# Nanobody mutations against a bacterial winged helix-turn-helix protein

## The starting design

The target was a bacterial winged helix-turn-helix domain-containing protein, possibly a single domain of it.

Target sequence: MINAIGETAGKVWHFLDEAGEANLNQIKKGVEADPNLILQAIGWLAREDKLVIEKKGRFVTYALKK

Starting nanobody: EVQLVESGGGLVQAGGSLRLFCAASGFTDNIIHDAWLRQAPGKRREWVALINRSGGTNYADSVKDRFTISRDNAKNTVSLQMNSLKPEDTAIYFCARRDERYGRLWGQGTQVTVSS

Predicted structure:
């Protein structure tokens, strides 16, 4: 389970590195993993201070910290 | 040997359509995703579209509903269908592949020019 979260965090990182910024639905479509693992992976990356998380209108967006 | 080669670029009038192709050779066992990016003169490279291993797609807002990314696994090609083209779509278009073994790779690009 912990290894699956770490692997999924890598996939989310790669997706955001390619796309720049995205909302949760875009990440779910772009990352081949269980939706719950994707949410856990985002939490993992946020805990590691690797994300910029911003509200744009109604949606929360995620991007890699520069 | 690992290569990505783009083709299908050219000159087209605004409102027109083009289809780009990206041929991959020499690898592809562990694809994370394929993507199209573009770079206009004097601008930084920007992401356009992405297709993941299972076929899920994503698009930049500027091209959503006009561009379609697709993949043919048997031919190891990725395509970008571009409809309703605008002068602001003028750029060099690059395909990229993120592979677990080889990392992120991209080709030399193909020029798309949209005249008004």
């Amino acid at each position: 389970m912990i290894n699956a979260i770490g692997e999924t965090a890598g996939k989310v990182w790669h997706f955001l590195d390619e796309a720049g910024e995205a909302n949760l639905n875009q990440i779910k479509k772009g990352v081949e993993a269980d939706p719950n693992l994707i949410l856990q992976a985002i939490g993992w990356l946020a805990r590691e201070d690797k994300l910029v998380i911003e509200k744009k209108g109604r949606f929360v967006t995620y991007a890699l910290k520069k | 040997e690992v290569q990505l080669v783009e083709s299908g670029g050219g000159l087209v009038q605004a409102g027109g359509s083009l289809r780009l192709f990206c041929a991959a050779s020499g690898f592809t066992d562990n694809i994370i995703h394929d993507a199209w990016l573009r770079q206009a003169p004097g601008k930084r490279r920007e992401w356009v579209a992405l297709i993941n291993r299972s076929g899920g797609t994503n698009y930049a807002d500027s091209v959503k509903d006009r561009f379609t990314i697709s993949r043919d696994n048997a031919k190891n090609t990725v395509s970008l269908q571009m409809n309703s083209l605008k002068p602001e779509d003028t750029a060099i278009y690059f395909c990229a592949r993120r592979d677990e073994r080889y990392g992120r790779l991209w080709g030399q690009g193909t020029q798309v020019t949209v005249s008004s």

The starting design had no well-defined position on the target. All structures and outcomes were computed, not measured by experiment. Residues are numbered sequentially along each chain, with no antibody scheme. Each step mutated the working design, the best nanobody up to that point.

## CDR2 and CDR3

Step 1 introduced Leu50Gly/Arg98Tyr, in CDR2 and CDR3, where neither original residue had assignable contacts. From what the model said, the pair likely diminished binding. The placement remained uncertain, so contacts offered no explanation, and the pair was dropped.

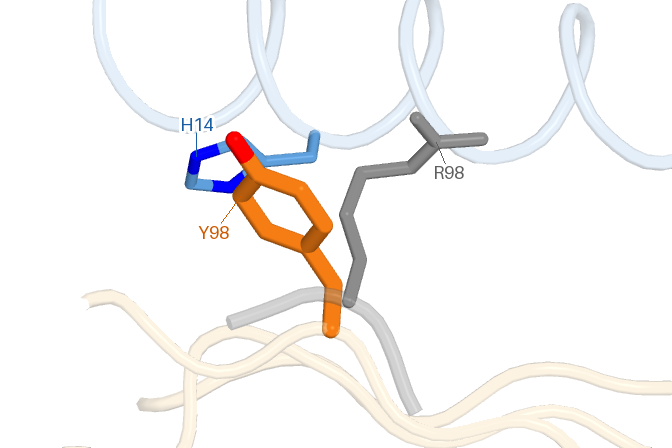
Arg98Tyr near target His14, with the old binder overlaid on the new pose; old side chains are gray, new ones orange and target residues blue. Only one of the repeated predictions is pictured each time, with dashes for its possible hydrogen bonds; the description keeps to bonds found in a majority of the models.

Step 2 tested Arg53Lys/Glu100Tyr, at other CDR2 and CDR3 positions without known partners. According to the prediction, this made the binder far better at holding the target, and it became the working design. A defined pose emerged, in which Lys53 lay against target Glu32 and hydrogen-bonded to it through the backbone, while Tyr100 grazed target Lys11. Neither mutation could be credited alone.

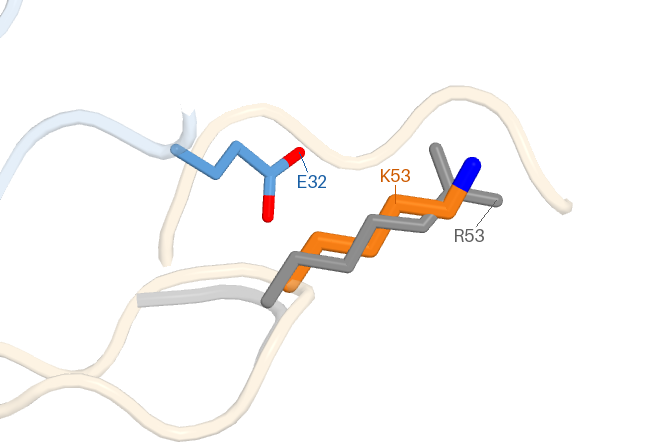
Arg53Lys beside target Glu32.

Step 3 made Asn58Tyr in CDR2. The asparagine had rested on target Phe15 and Gln26, hydrogen-bonding to the latter's backbone. The mutation was predicted to be about binding-neutral and was not kept. Tyrosine retained both partners, bonded to Gln26 and also reached target Ala19, but the extra contact brought no evident benefit.

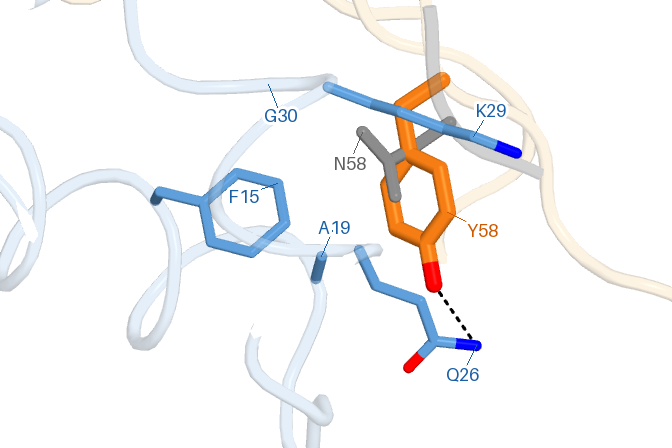
Asn58Tyr among target Phe15, Ala19, Gln26, Lys29 and Gly30.

Step 4 combined Leu50Gly/Lys53Gly, removing side chains that had lain against target Phe15 and Glu18, and against Glu32, respectively. The variant's predicted grip was far looser than before. No reliable pose remained, perhaps because two glycines left gaps and made CDR2 more flexible.

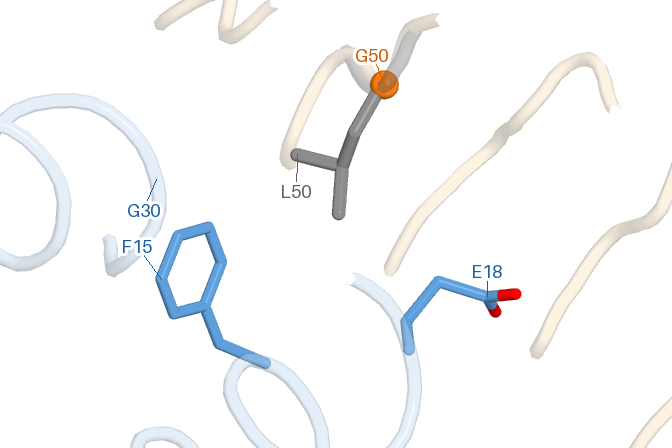
Leu50Gly overlaid on the earlier pose, with target Phe15, Glu18 and Gly30.

Step 5 tried Asn58His, again replacing the amide that met target Phe15 and Gln26. The model indicated that it likely enhanced binding greatly, and it was carried forward. His58 kept both partners without the hydrogen bond, and binder residues 53 and 54 lost their backbone bonds to target Glu32. The contacts did not explain the gain, although a compact ring may fit here better than either an amide or the larger tyrosine.

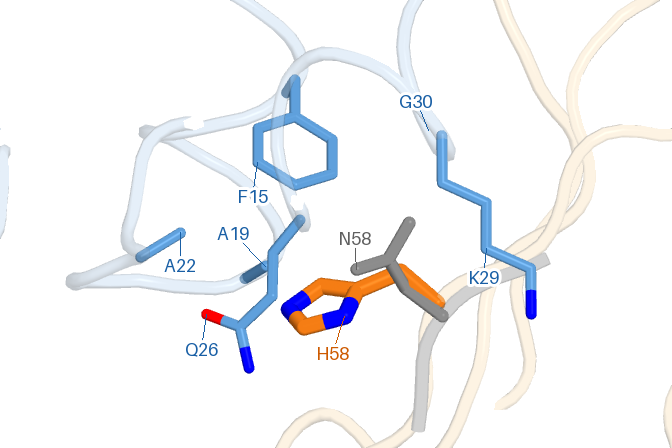
Asn58His among target Phe15, Ala19, Ala22, Gln26, Lys29 and Gly30.

Step 6 applied Lys53Arg/Thr57Trp. The lysine had rested on target Glu32, and the threonine had only brushed target Lys29 and Gly30. The pair was predicted to make the binder better at holding the target and joined the working design. The restored Arg53 formed a salt bridge with Glu32, and Trp57 lay against Lys29 with a backbone-to-backbone hydrogen bond. Together these plausibly outweighed the packing lost between binder Asn52 and Gly30.

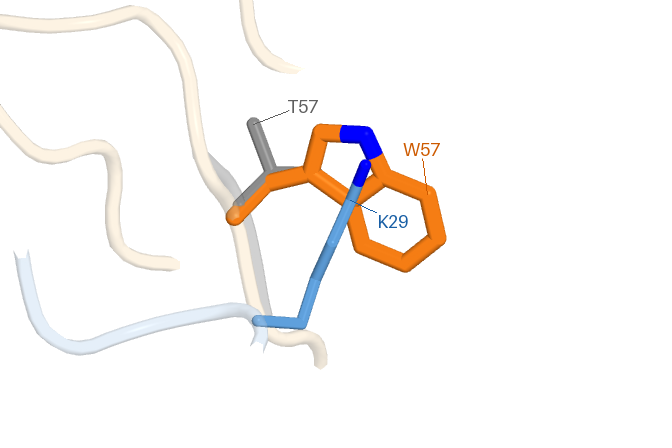
Thr57Trp beside target Lys29.

## CDR3 and the neighbouring loops

Step 7 introduced Arg98Lys/Arg104Leu in CDR3. Arg98 had packed along target His14, Asp17 and Glu18, hydrogen-bonding to the histidine and forming salt bridges with both acids. Arg104 had also paired with Glu18. In the model, the pair strongly disfavored binding and was discarded. The pose became uncertain, probably because this acidic helix face had lost two guanidinium partners.

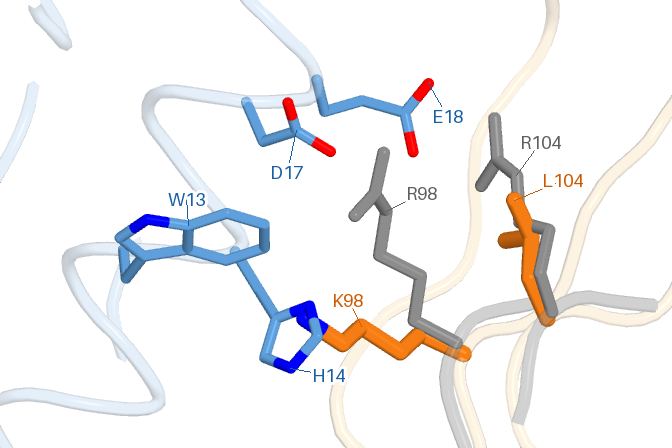
Arg98Lys/Arg104Leu overlaid on the earlier pose, with target Trp13, His14, Asp17 and Glu18.

Step 8 tested Leu50Val/Tyr100Arg. The leucine had contacted target Phe15 and Glu18, and the tyrosine now rested on target Lys11. The computed grip was much looser, with no settled placement. Valine may have been too short, or arginine repelled by Lys11.

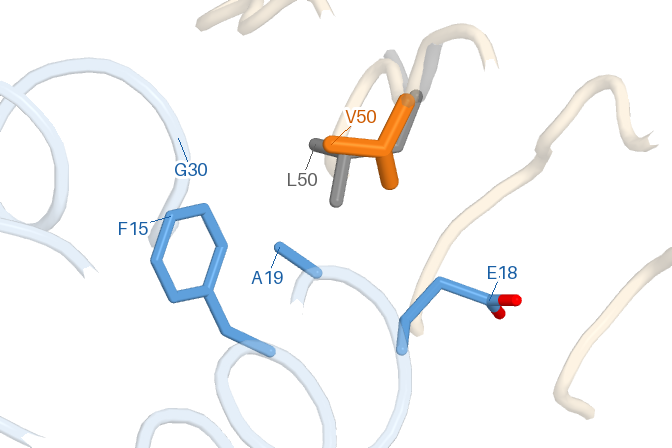
Leu50Val overlaid on the earlier pose, with target Phe15, Glu18, Ala19 and Gly30.

Step 9 made Trp57Thr/Tyr100Glu, reverting the aromatics that lay against target Lys29 and Lys11. From what the model said, this likely diminished binding sharply. A pose survived, but both replacements only skimmed the target. Binder Arg53 came near the like-charged Lys11, Ser54 lost its hydrogen bond to target Glu32, and Leu50 left target Glu18. New packing by binder Asn52 and Arg53 did not compensate, suggesting that one or both rings helped seat the loops.

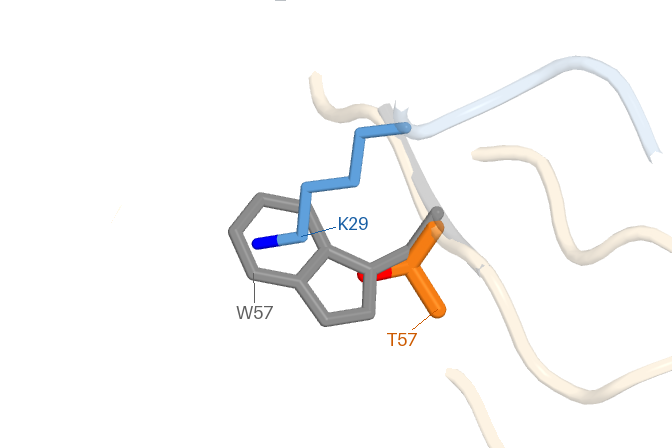
Trp57Thr beside target Lys29.

Step 10 combined His33Ser/His58Asn. His33, in CDR1, had touched target His14 and Glu18 and hydrogen-bonded to the latter, while His58 had met target Phe15 and Gln26. The prediction left the binder far worse at holding the target, without a dependable pose. Reversing the gain of step 5 probably contributed, which left the serine's effect unknown.

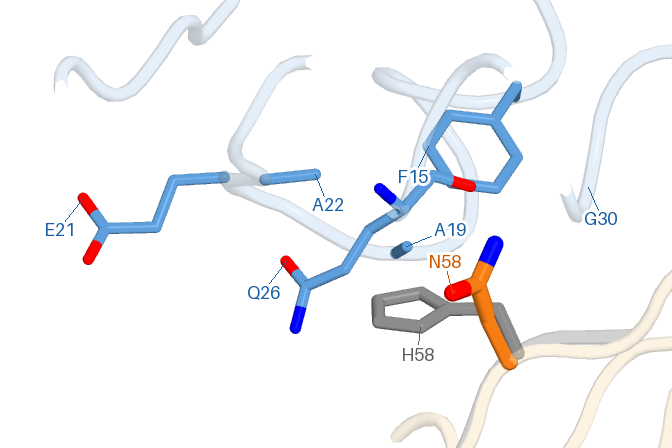
His58Asn overlaid on the earlier pose, with target Phe15, Ala19, Glu21, Ala22, Gln26 and Gly30.

## Around CDR2 position 56

Step 11 applied Gly56Asp/Arg98Glu. The glycine had grazed target Lys29, and the arginine had engaged target His14, Asp17 and Glu18. The pair was computed to disfavor binding heavily, and the placement became unreliable. A glutamate facing two acids was a likely cause, though the aspartate may have contributed.

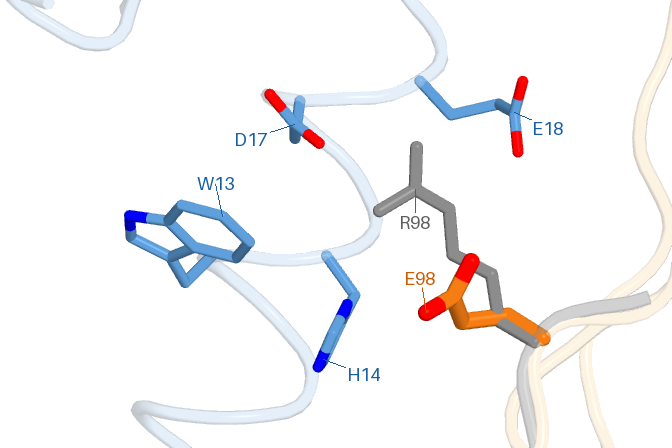
Arg98Glu overlaid on the earlier pose, with target Trp13, His14, Asp17 and Glu18.

Step 12 tried Gly56Arg/Trp57Thr, changing two adjacent residues that touched target Lys29. The modelled grip was far looser, and no clear pose was found. The variant plausibly set a positive charge near that lysine while giving up the ring that had covered it.

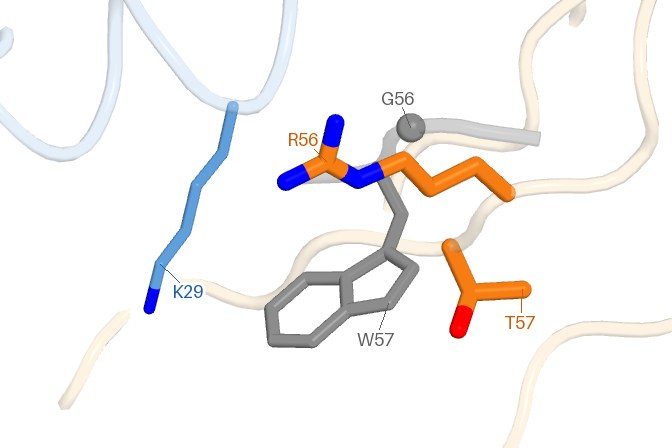
Gly56Arg/Trp57Thr near target Lys29.

Step 13 introduced Leu50Val/Gly56Phe, altering the contact with target Phe15 and Glu18 and the light touch on target Lys29. The model suggested greatly diminished binding, with no defined position. The loop may need glycine's flexibility or leucine's reach, but neither residue was ever changed alone.

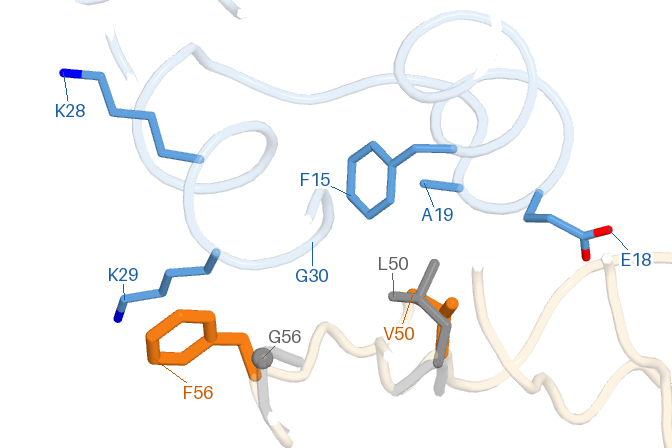
Leu50Val/Gly56Phe with target Phe15, Glu18, Ala19, Lys28, Lys29 and Gly30.

## CDR1 and CDR3

Step 14 made Tyr100Pro, replacing the ring that lay on target Lys11. According to the prediction, the binder became much worse at holding the target. Proline made no lasting contact, although binder Arg53 gained packing on target Glu32. The tyrosine probably mattered for covering the lysine's hydrocarbon stem, and proline may also have distorted CDR3.

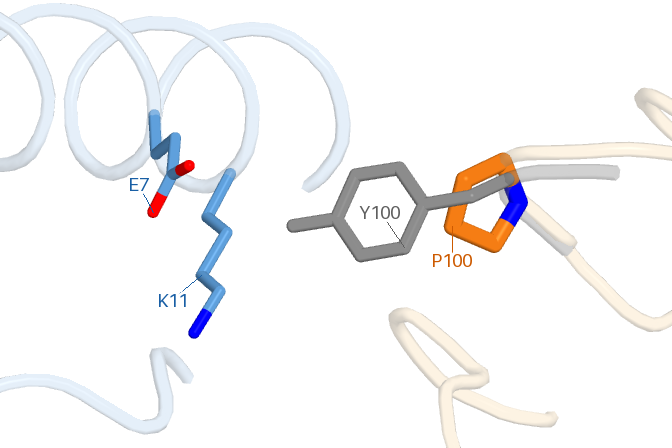
Tyr100Pro near target Glu7 and Lys11.

Step 15 tested Ala35Asn, where a CDR1 methyl group had sat against target Glu18. This strongly disfavored binding in the model. Asparagine still touched Glu18, but binder His33 lost its hydrogen bond to that residue, and Arg53 lost its salt bridge to target Glu32. The larger side chain may have crowded Glu18 and shifted the interface.

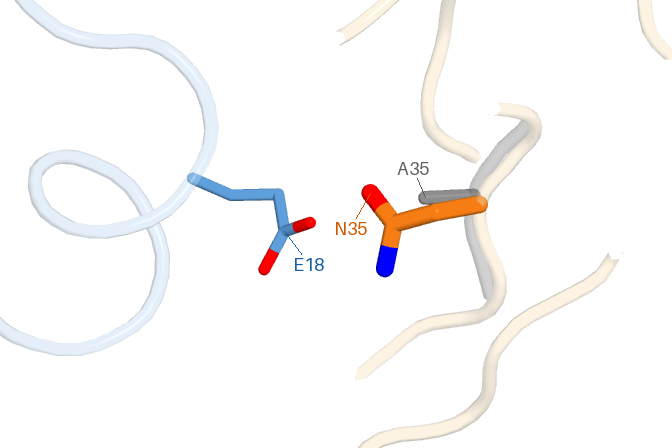
Ala35Asn beside target Glu18.

Step 16 combined Ala35Arg/His58Asn, at residues that had contacted target Glu18, and target Phe15 and Gln26, respectively. The expected grip was far looser, and the pose was unresolved. Despite its complementary charge, arginine may have been too bulky, though the loss of His58 confounded that reading.

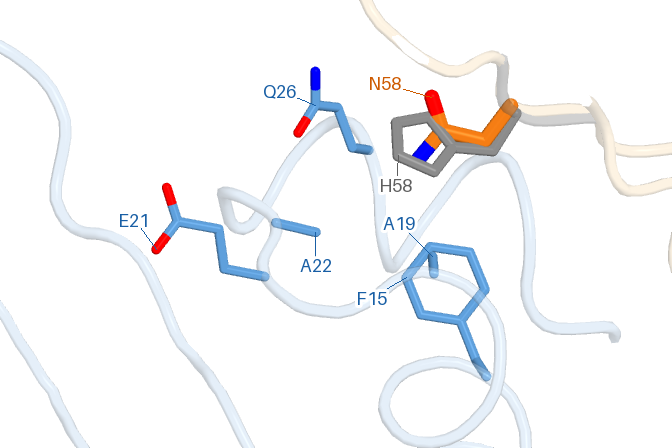
His58Asn overlaid on the earlier pose, with target Phe15, Ala19, Glu21, Ala22 and Gln26.

Step 17 made Arg98Lys alone, at the residue bridging target His14, Asp17 and Glu18. From what the model said, it likely weakened binding severely, leaving no trustworthy pose. Positive charge was apparently insufficient, since arginine's flat guanidinium group can engage several partners more readily than lysine's single amine.

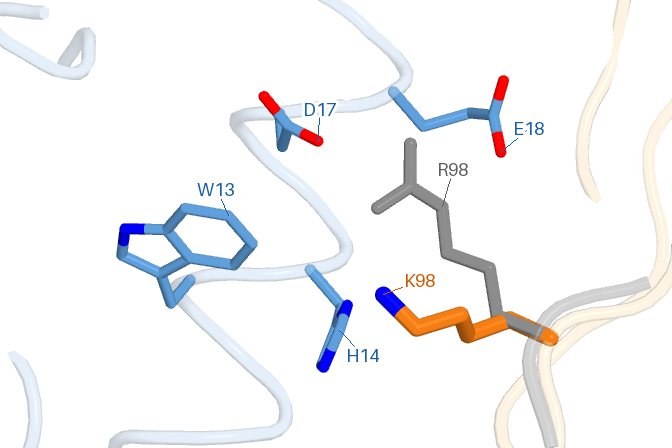
Arg98Lys overlaid on the earlier pose, with target Trp13, His14, Asp17 and Glu18.

Step 18 applied His33Tyr/Trp57Thr. The histidine had met target His14 and Glu18, and the tryptophan target Lys29. The binder was predicted to be far worse at holding the target, and its placement was uncertain. Tyrosine may have been too long to preserve the hydrogen bond to Glu18, but the missing tryptophan could also have been responsible.

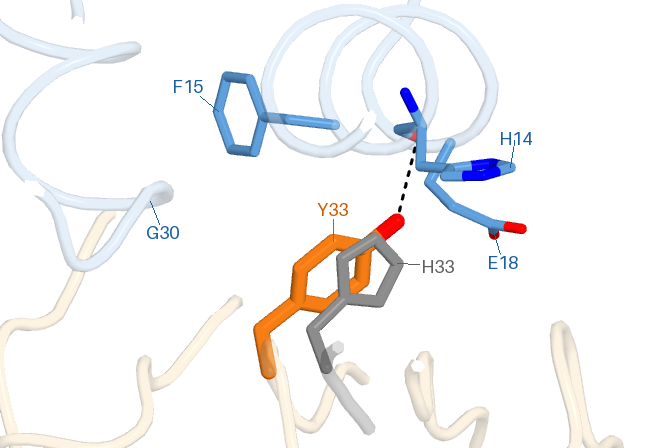
His33Tyr with target His14, Phe15, Glu18 and Gly30.

## The interface as a whole

The best design was the one from step 6, which differed from the start by Thr57Trp/Asn58His/Glu100Tyr. It had a confidently modelled interface and far better predicted binding.

Final nanobody: EVQLVESGGGLVQAGGSLRLFCAASGFTDNIIHDAWLRQAPGKRREWVALINRSGGWHYADSVKDRFTISRDNAKNTVSLQMNSLKPEDTAIYFCARRDYRYGRLWGQGTQVTVSS

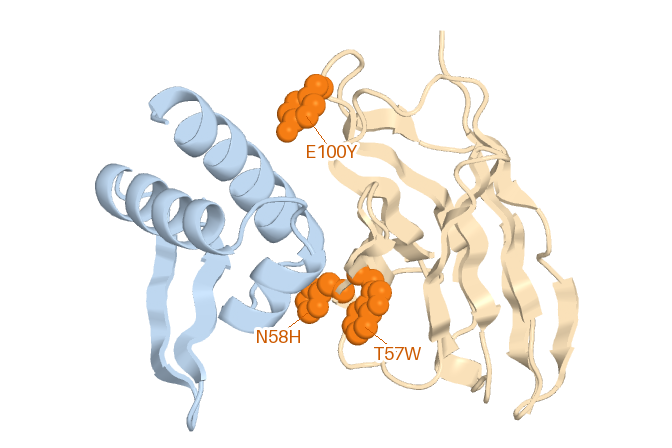
The final complex, with the target pale blue, the binder pale orange and side chains differing from the start as orange spheres.

The predictions favored a binder that surrounded target Glu18 and its helix neighbours His14 and Asp17. Binder Arg98 was central, joined by a salt bridge from Arg104, a hydrogen bond from His33 and the small Ala35, with Ile32 and framework Trp47 adding packing. Target Phe15 was covered by binder Leu50 and, best among the residues tried at its position, His58. At the edges, the predictions favored aromatic Trp57 and Tyr100 against target Lys29 and Lys11, and polar Asn52, Arg53 and Ser54 along target Gly30 and Glu32.

The clearest changes to avoid were lysine at binder position 98, proline at 100 and asparagine at 35. Shortening Leu50, replacing His33 or Gly56, and removing Trp57 or Arg104 were also disfavored, but only in combination with other mutations.